The starting design was a 120-residue nanobody, modelled against a probable glycine cleavage system H protein from Euryarchaeota. All structures and binding effects described here were computed, not measured.

Target sequence: MEIGTYSFRDNLLYSKSHEWVKIDGEIATIGIDDYSQREIGEIAYIELPAKGNNVKQFELLCQIESVKTVLDIFSPISGEIIETNEELENDPEVLNSKPYDSWICKMRILDSSEEINLMKINEYAKYIKDIIENP

Starting nanobody: QVQLVESGGGLVQAGGSLRLSCAASGFTDSLDIMNWFRRAPGKEREFVAAINLENDIAFYTDSVQGRFTISRDHAKNTVSLQMNSLRPEDTAVYYCAATEIGPFTVNWYWGQGTRVTVSA

Structure prediction before any mutation:
Amino acid sequence: MEIGTYSFRDNLLYSKSHEWVKIDGEIATIGIDDYSQREIGEIAYIELPAKGNNVKQFELLCQIESVKTVLDIFSPISGEIIETNEELENDPEVLNSKPYDSWICKMRILDSSEEINLMKINEYAKYIKDIIENP
Amino acid sequence: QVQLVESGGGLVQAGGSLRLSCAASGFTDSLDIMNWFRRAPGKEREFVAAINLENDIAFYTDSVQGRFTISRDHAKNTVSLQMNSLRPEDTAVYYCAATEIGPFTVNWYWGQGTRVTVSA
């Protein structure tokens, strides 16, 4: 789905802070979406989260640095971090070029009921249109 | 700039009930979720219940599911936690918390807590 210059995928859930999550059984895969990467600019560095840490929904997951700013990334769901994408340490710019293929971490989901606080693509499209029209 | 004040804690016997209340004041229009957390003596703070302020959908930790009910009063800007069938292990300081989710930030606001003691 495309909205203005931004692209979104229908098999993901989205947070208001522009993180995406893909749910596959008990495993969540997390990244930043096309809106986030365009708005923050060229990404130069990411401090990946630590494997084994438990993170609560909407708490700080990790930080990225762009040429414009330092951005906090918030976890879209509660869980234990079981995998991190170490490619991002050497090539963080893939977050700009392929945001939906450049996952940050995978979590074991603690509470799947928290999905109710996330948006499917149609809800997220309305949210994005409102942001674009009311900056 | 958001302030949360809890009330309604106290001493109750096992099997009893209590109703906690959380009054929110300040710049509350942008709050997304109201939460209850608790801290038992010698333990870390744990999640209890939350309500999404946009759609009034609630969710609960497993140990309180079916016993506790979170609700809100839109007119008074308050959130309540009805606690039924209380057990000694529910003894804790209960904290109200508010979550404000922005495009690139999340803010958490915390109350000072109210003590609940459940005697055997």
């Amino acid at each position: 789905m495309e909205i203005g210059t931004y692209s979104f995928r229908d098999n993901l859930l989205y947070s208001k802070s522009h993180e995406w999550v893909k749910i596959d059984g008990e495993i969540a895969t997390i990244g930043i979406d096309d809106y986030s990467q365009r708005e923050i600019g060229e990404i130069a560095y990411i401090e990946l989260p630590a494997k084994g840490n438990n993170v609560k929904q909407f708490e700080l997951l990790c930080q990225i640095e762009s040429v414009k700013t330092v951005l906090d990334i918030f976890s879209p769901i509660s869980g234990e971090i079981i995998e991190t994408n170490e490619e991002l340490e050497n090539d963080p710019e893939v977050l700009n070029s392929k945001p939906y293929d450049s996952w940050i971490c995978k979590m074991r989901i603690l509470d799947s009921s928290e999905e109710i606080n996330l948006m499917k693509i149609n809800e997220y499209a309305k949210y994005i249109k409102d942001i674009i029209e009311n900056p | 700039q958001v302030q949360l004040v809890e009330s309604g804690g106290g001493l109750v016997q096992a099997g009893g009930s209590l109703r906690l209340s959380c009054a929110a004041s300040g710049f509350t229009d942008s709050l997304d979720i109201m939460n209850w957390f608790r801290r038992a003596p010698g333990k870390e703070r744990e999640f209890v219940a939350a309500i999404n302020l946009e759609n009034d959908i609630a969710f609960y930790t497993d140990s309180v599911q079916g016993r506790f009910t979170i609700s809100r009063d839109h007119a008074k800007n308050t959130v309540s936690l009805q606690m039924n069938s209380l057990r000694p292990e529910d003894t804790a300081v209960y904290y109200c918390a508010a979550t404000e989710i922005g495009p690139f930030t999340v803010n958490w606001y915390w109350g000072q807590g109210t003590r609940v003691t459940v005697s055997a």

Residues are numbered sequentially along each chain, not by an antibody scheme. The nanobody's CDR3 loop set T99, I101, V106 and W108 around the target's F58, and extended F104 into a patch formed by target residues H18, Y35, S36, E39, I40 and L71. In CDR1, D32 made a salt bridge with the target's K16, while I33 lay against the target's F58 and N117. CDR2 placed N52, I57 and F59 along the target helix carrying S113, I116 and N117, and framework residues F37 and F47 met the target's K56. Each trial mutated the best design so far, the incumbent.

With W108→N, predicted binding weakened. The tryptophan had hydrogen-bonded to the backbone of target F58 and rested against the neighbouring E59, whereas the asparagine variant could not be placed reliably. Asparagine can donate a hydrogen bond too, but it probably lacked the reach and surface to replace the ring.

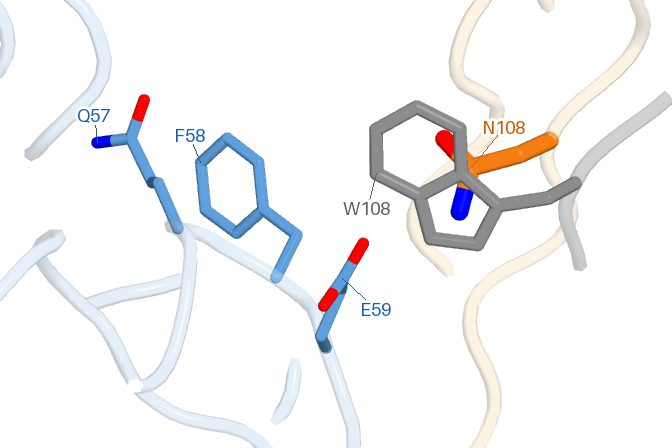
W108→N beside target Q57, F58 and E59, with the old side chain in gray, the new one in orange and target residues in blue. The close-ups each come from a single predicted structure, whose polar contacts are dashed; the text counts only contacts that most of the models share.

N52→S likely made the nanobody a looser binder than the incumbent. The asparagine's hydrogen bond to target N117 gave way to a glancing contact, suggesting that serine was too short to span the gap.

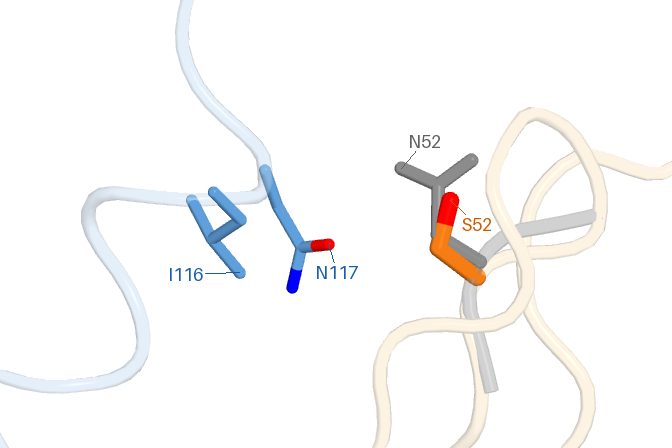
N52→S with target I116 and N117.

Once E54→D was introduced in CDR2, the modelled interaction stayed about as strong. Glutamate had only brushed target K16, and aspartate formed a salt bridge with it. Surface charge pairs often gain little over their interactions with water, which may explain the tie. The mutation was not kept.

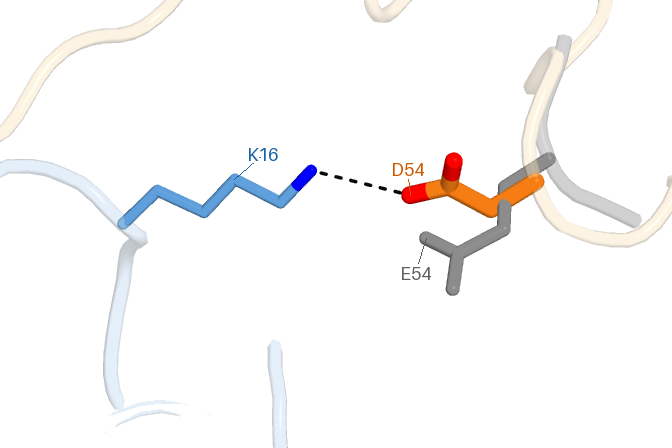
E54→D with target K16.

Predicted binding after V106→L deteriorated sharply. Valine had nestled against target F58 and F74, but leucine left the complex without a convincing arrangement. The longer side chain probably crowded those aromatic rings.

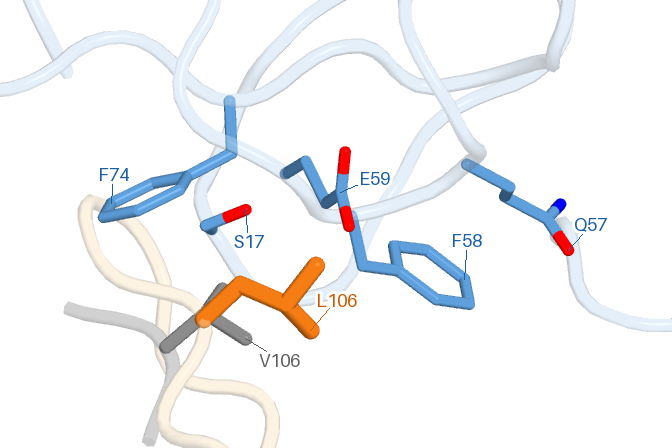
V106→L laid onto the earlier design's pose, near target S17, F58 and F74.

With V106→A, computed binding improved. Alanine still touched target F58 and F74, and the binder's I101 gained a contact with target S17. Together with the leucine result, this suggests a cramped site where a smaller side chain lets the loop settle. This variant became the incumbent.

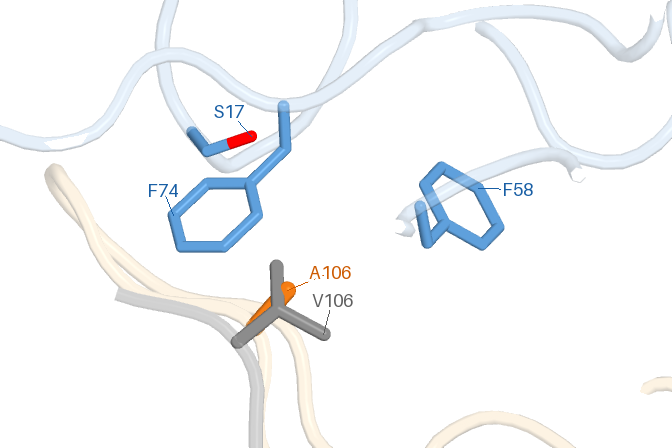
V106→A with target S17, F58 and F74.

L53→A, in CDR2, was predicted to loosen binding. Neither residue had a lasting contact with the target, yet the binder's I33 and T99 lost touch with target F58, and its I101 with target S17. Leucine may support the shape of the binding loops from behind the interface.

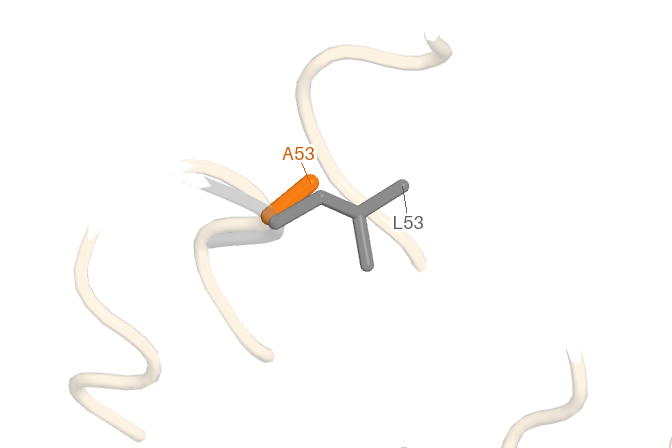
L53→A, with no target residue near enough to be drawn.

Once I101→Y was introduced, the modelled interaction weakened greatly. Isoleucine had fitted against target K16, S17 and F58, while the tyrosine variant had no dependable placement. A long, rigid ring was probably too much for the space between these target loops.

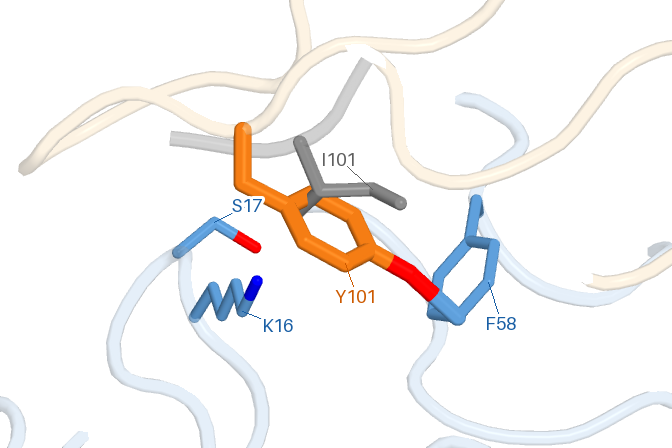
I101→Y with target K16, S17 and F58.

Predicted binding after P103→S, in CDR3, improved. Proline had merely skimmed target K16, S17, H18, Y127 and I131. Serine lay against H18 and hydrogen-bonded to it, while its backbone bonded to Y127. Next door, the binder's G102 gained a backbone-to-backbone hydrogen bond with target S17, although I101 lost its contact there.

Replacing proline with serine frees a backbone NH, adds a hydroxyl and relaxes the loop, all of which plausibly suited this polar patch. S103 joined A106 in the incumbent.

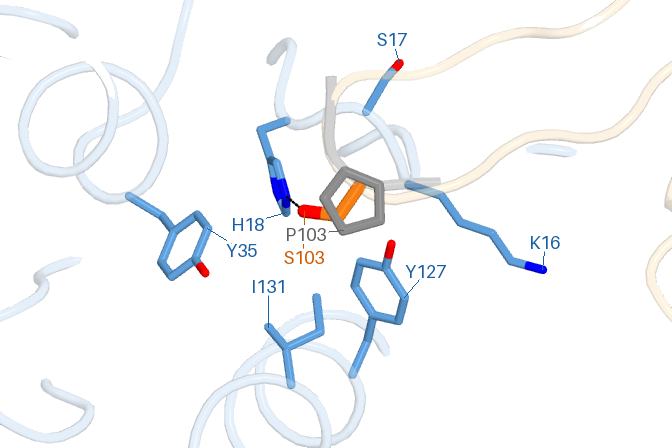
P103→S with target residues including S17, H18 and Y127.

With L53→A applied to this new incumbent, computed binding fell steeply. Leucine still had no persistent target contact, but without it the nanobody could not be positioned with confidence. Losses in both backgrounds point to a structural role, though direct contacts cannot explain them.

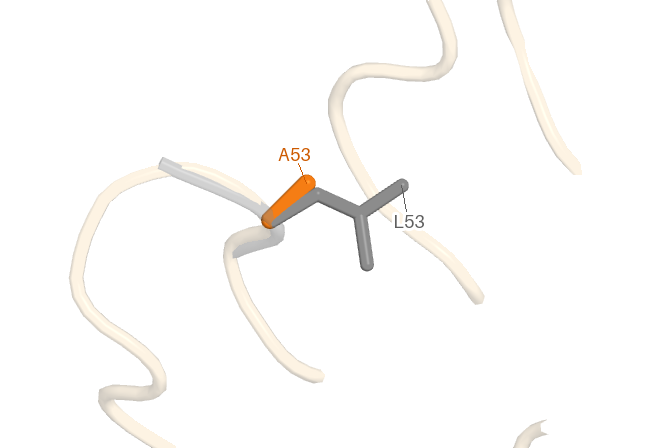
L53→A laid onto the earlier design's pose, with no target residue close enough to show.

W108→D likely made the nanobody a far looser binder. Tryptophan had covered target F58 and E59 and bonded to the F58 backbone, and no trustworthy complex emerged with aspartate. Besides removing the ring and its hydrogen-bond donor, the mutation may have put a repelling negative charge beside target E59.

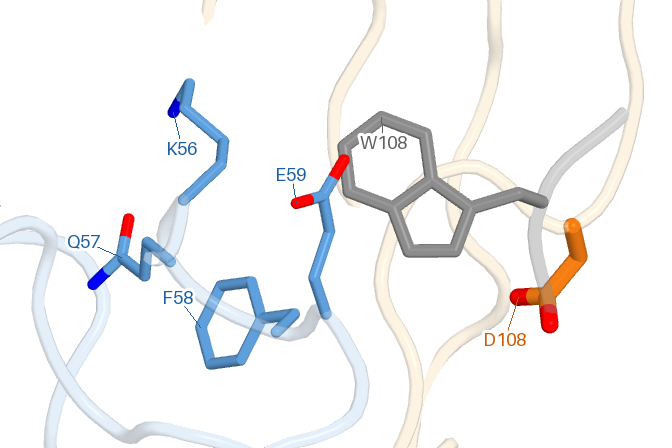
W108→D laid onto the earlier design's pose, near target K56, Q57, F58 and E59.

Once T99→V was introduced, the predicted interaction strengthened. Both residues leaned on target F58, and the only contact change was that the binder's A106 no longer did, so the contacts alone do not explain the gain. Valine keeps threonine's branched shape but swaps a hydroxyl for a methyl, probably a better neighbour for a phenyl ring. V99 was carried forward with S103 and A106.

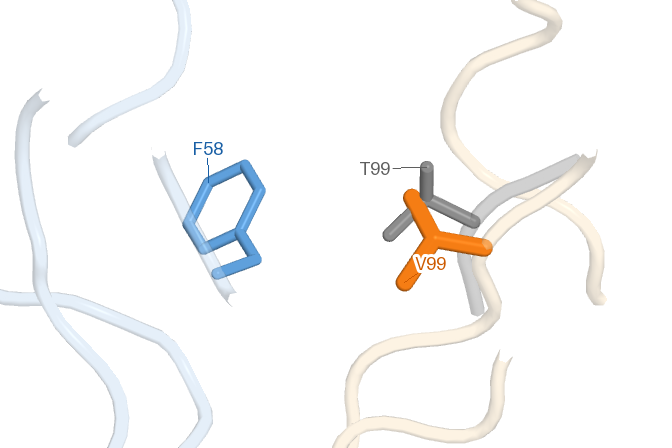
T99→V with target F58.

Modelled binding after N55→F, in CDR2, remained comparable. Phenylalanine turned a faint contact with target I116 into a fuller hydrophobic one, but this brought no clear benefit, and the incumbent stood.

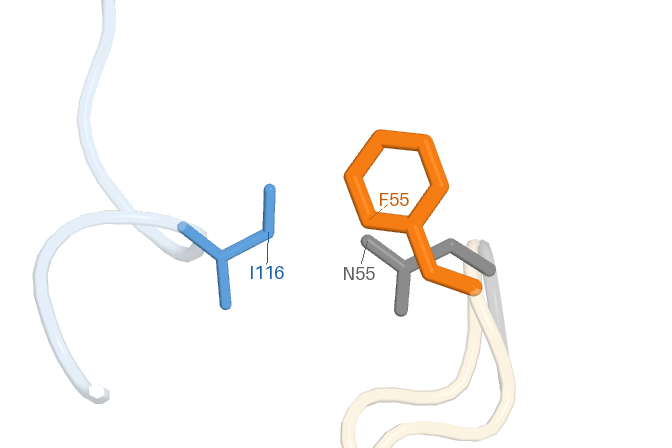
N55→F with target I116.

With N55→W, predicted binding held steady. Where asparagine had grazed target I116, tryptophan found no consistent partner, though the binder's F37 regained its contact with target K56. Tolerance of such different side chains suggests that position 55 sits at the rim of the interface. Asparagine stayed.

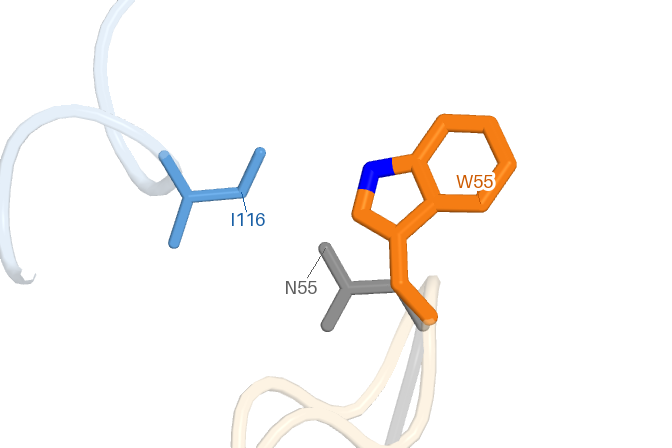
N55→W with target I116.

I33→V likely made the nanobody neither a tighter nor a looser binder. The shorter side chain kept its contact with target N117 but lost F58. Meanwhile the binder's A106 picked up target F58 and its F37 met target K56, perhaps offsetting the loss. The mutation was not adopted.

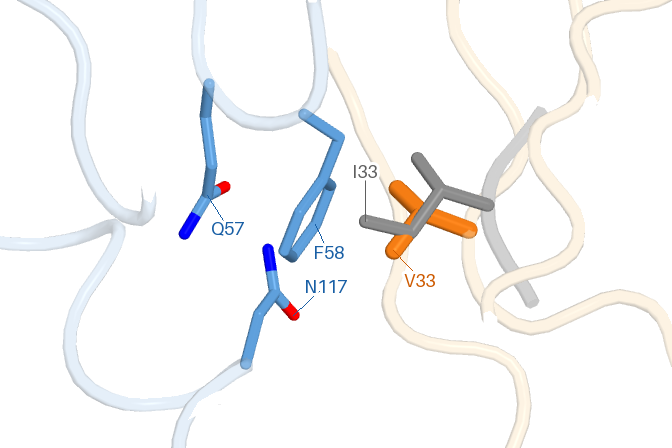
I33→V with target Q57, F58 and N117.

Once W108→Y was introduced, the computed interaction weakened. Tyrosine still lay against target F58 and E59, but its hydrogen bond went to the backbone of Q57 instead of F58. Added contacts from binder F37 to target K56 and from binder A106 to target F58 did not make up the difference. Taken with asparagine and aspartate, this suggests that the site favors both tryptophan's broad ring and the position of its NH.

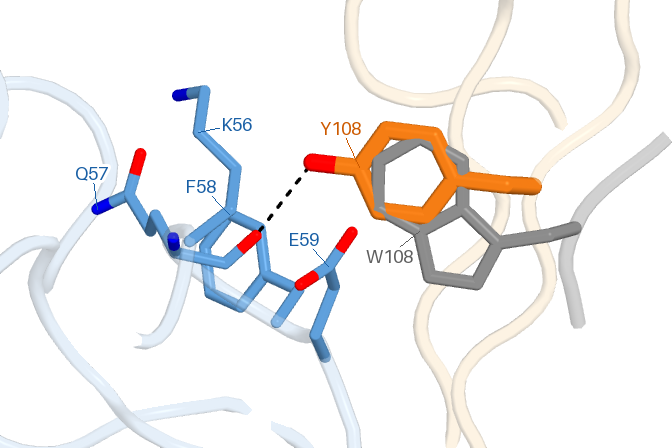
W108→Y with target K56, Q57, F58 and E59.

Predicted binding after F104→L deteriorated severely. Phenylalanine had sat among target H18, Y35, S36, E39, I40 and L71, and with leucine the binding mode became uncertain. Hydrophobicity alone was apparently insufficient, perhaps because a large, flat ring fills this patch better.

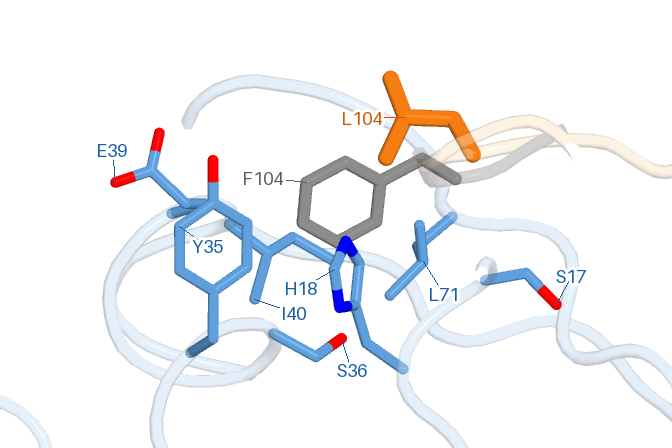
F104→L with target residues including H18, Y35, I40 and L71.

With V99→L, modelled binding weakened greatly. Leucine still touched target F58, but the binder's G102 and S103 lost their backbone hydrogen bonds to target S17 and Y127, and its F59 parted from target S113. Being larger than either threonine or valine, leucine may have propped the surfaces apart.

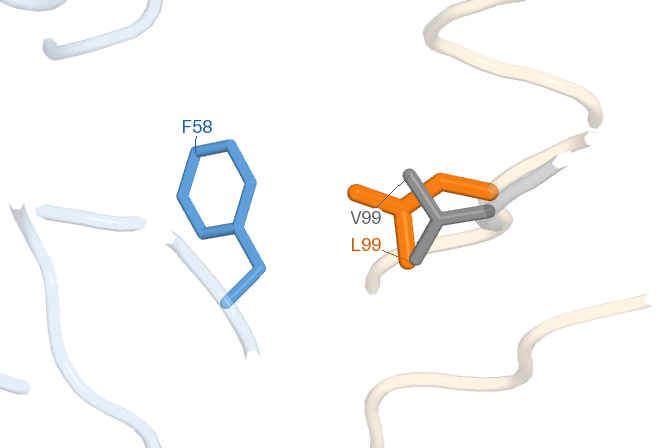
V99→L with target F58.

F104→T was predicted to make a much looser binder. In place of the ring's broad fit against target H18, Y35 and their neighbours, there was no well-defined complex. Threonine is smaller and more polar than leucine, and its result supports the same inference that this patch prefers a large aromatic side chain.

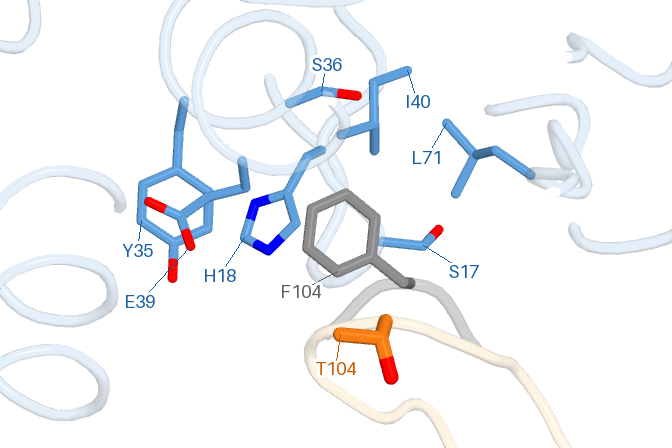
F104→T laid onto the earlier design's pose, near target H18, Y35, I40 and L71.

The best design overall combined V106→A, P103→S and T99→V, all in CDR3. It was predicted to bind far better than the starting nanobody, and its interface was modelled with confidence.

Final nanobody: QVQLVESGGGLVQAGGSLRLSCAASGFTDSLDIMNWFRRAPGKEREFVAAINLENDIAFYTDSVQGRFTISRDHAKNTVSLQMNSLRPEDTAVYYCAAVEIGSFTANWYWGQGTRVTVSA

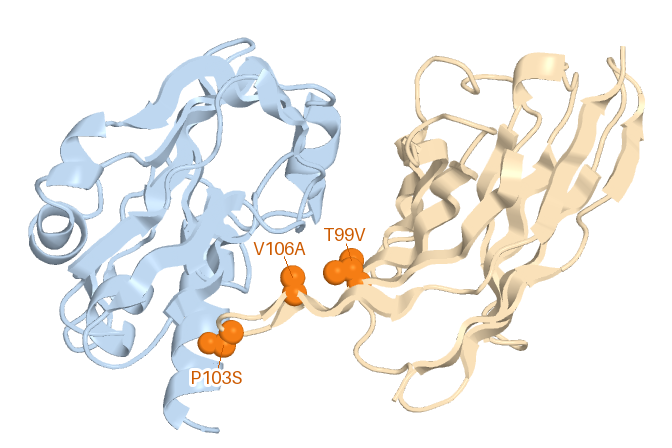
The whole final complex, with the target in pale blue, the binder in pale orange and the mutated side chains V99, S103 and A106 as orange spheres.

For this target, the predictions favor a binder with two aromatic anchors: F104 in the patch around target H18, Y35 and L71, and W108 hydrogen-bonded to the backbone of target F58. Between them, they favor closely sized nonpolar side chains, with valine at 99 and isoleucine at 101 against target F58, and alanine at 106 against target F74. Serine at 103 suits the polar surface nearby, where the loop can hydrogen-bond to target S17, H18 and Y127. In CDR2, they favor keeping N52 for its bond to target N117 and L53 for its apparent support of the loops. The binder's D32, F47, I57 and F59 also contact the target, but their preferences went untested.

The changes to avoid, by the same predictions, are extra bulk at binder positions 99, 101 and 106, smaller replacements for either aromatic anchor, and trimming of 52 or 53. Positions 33, 54 and 55 tolerated the substitutions tried, but even an added salt bridge or hydrophobic contact there brought no clear gain in predicted binding.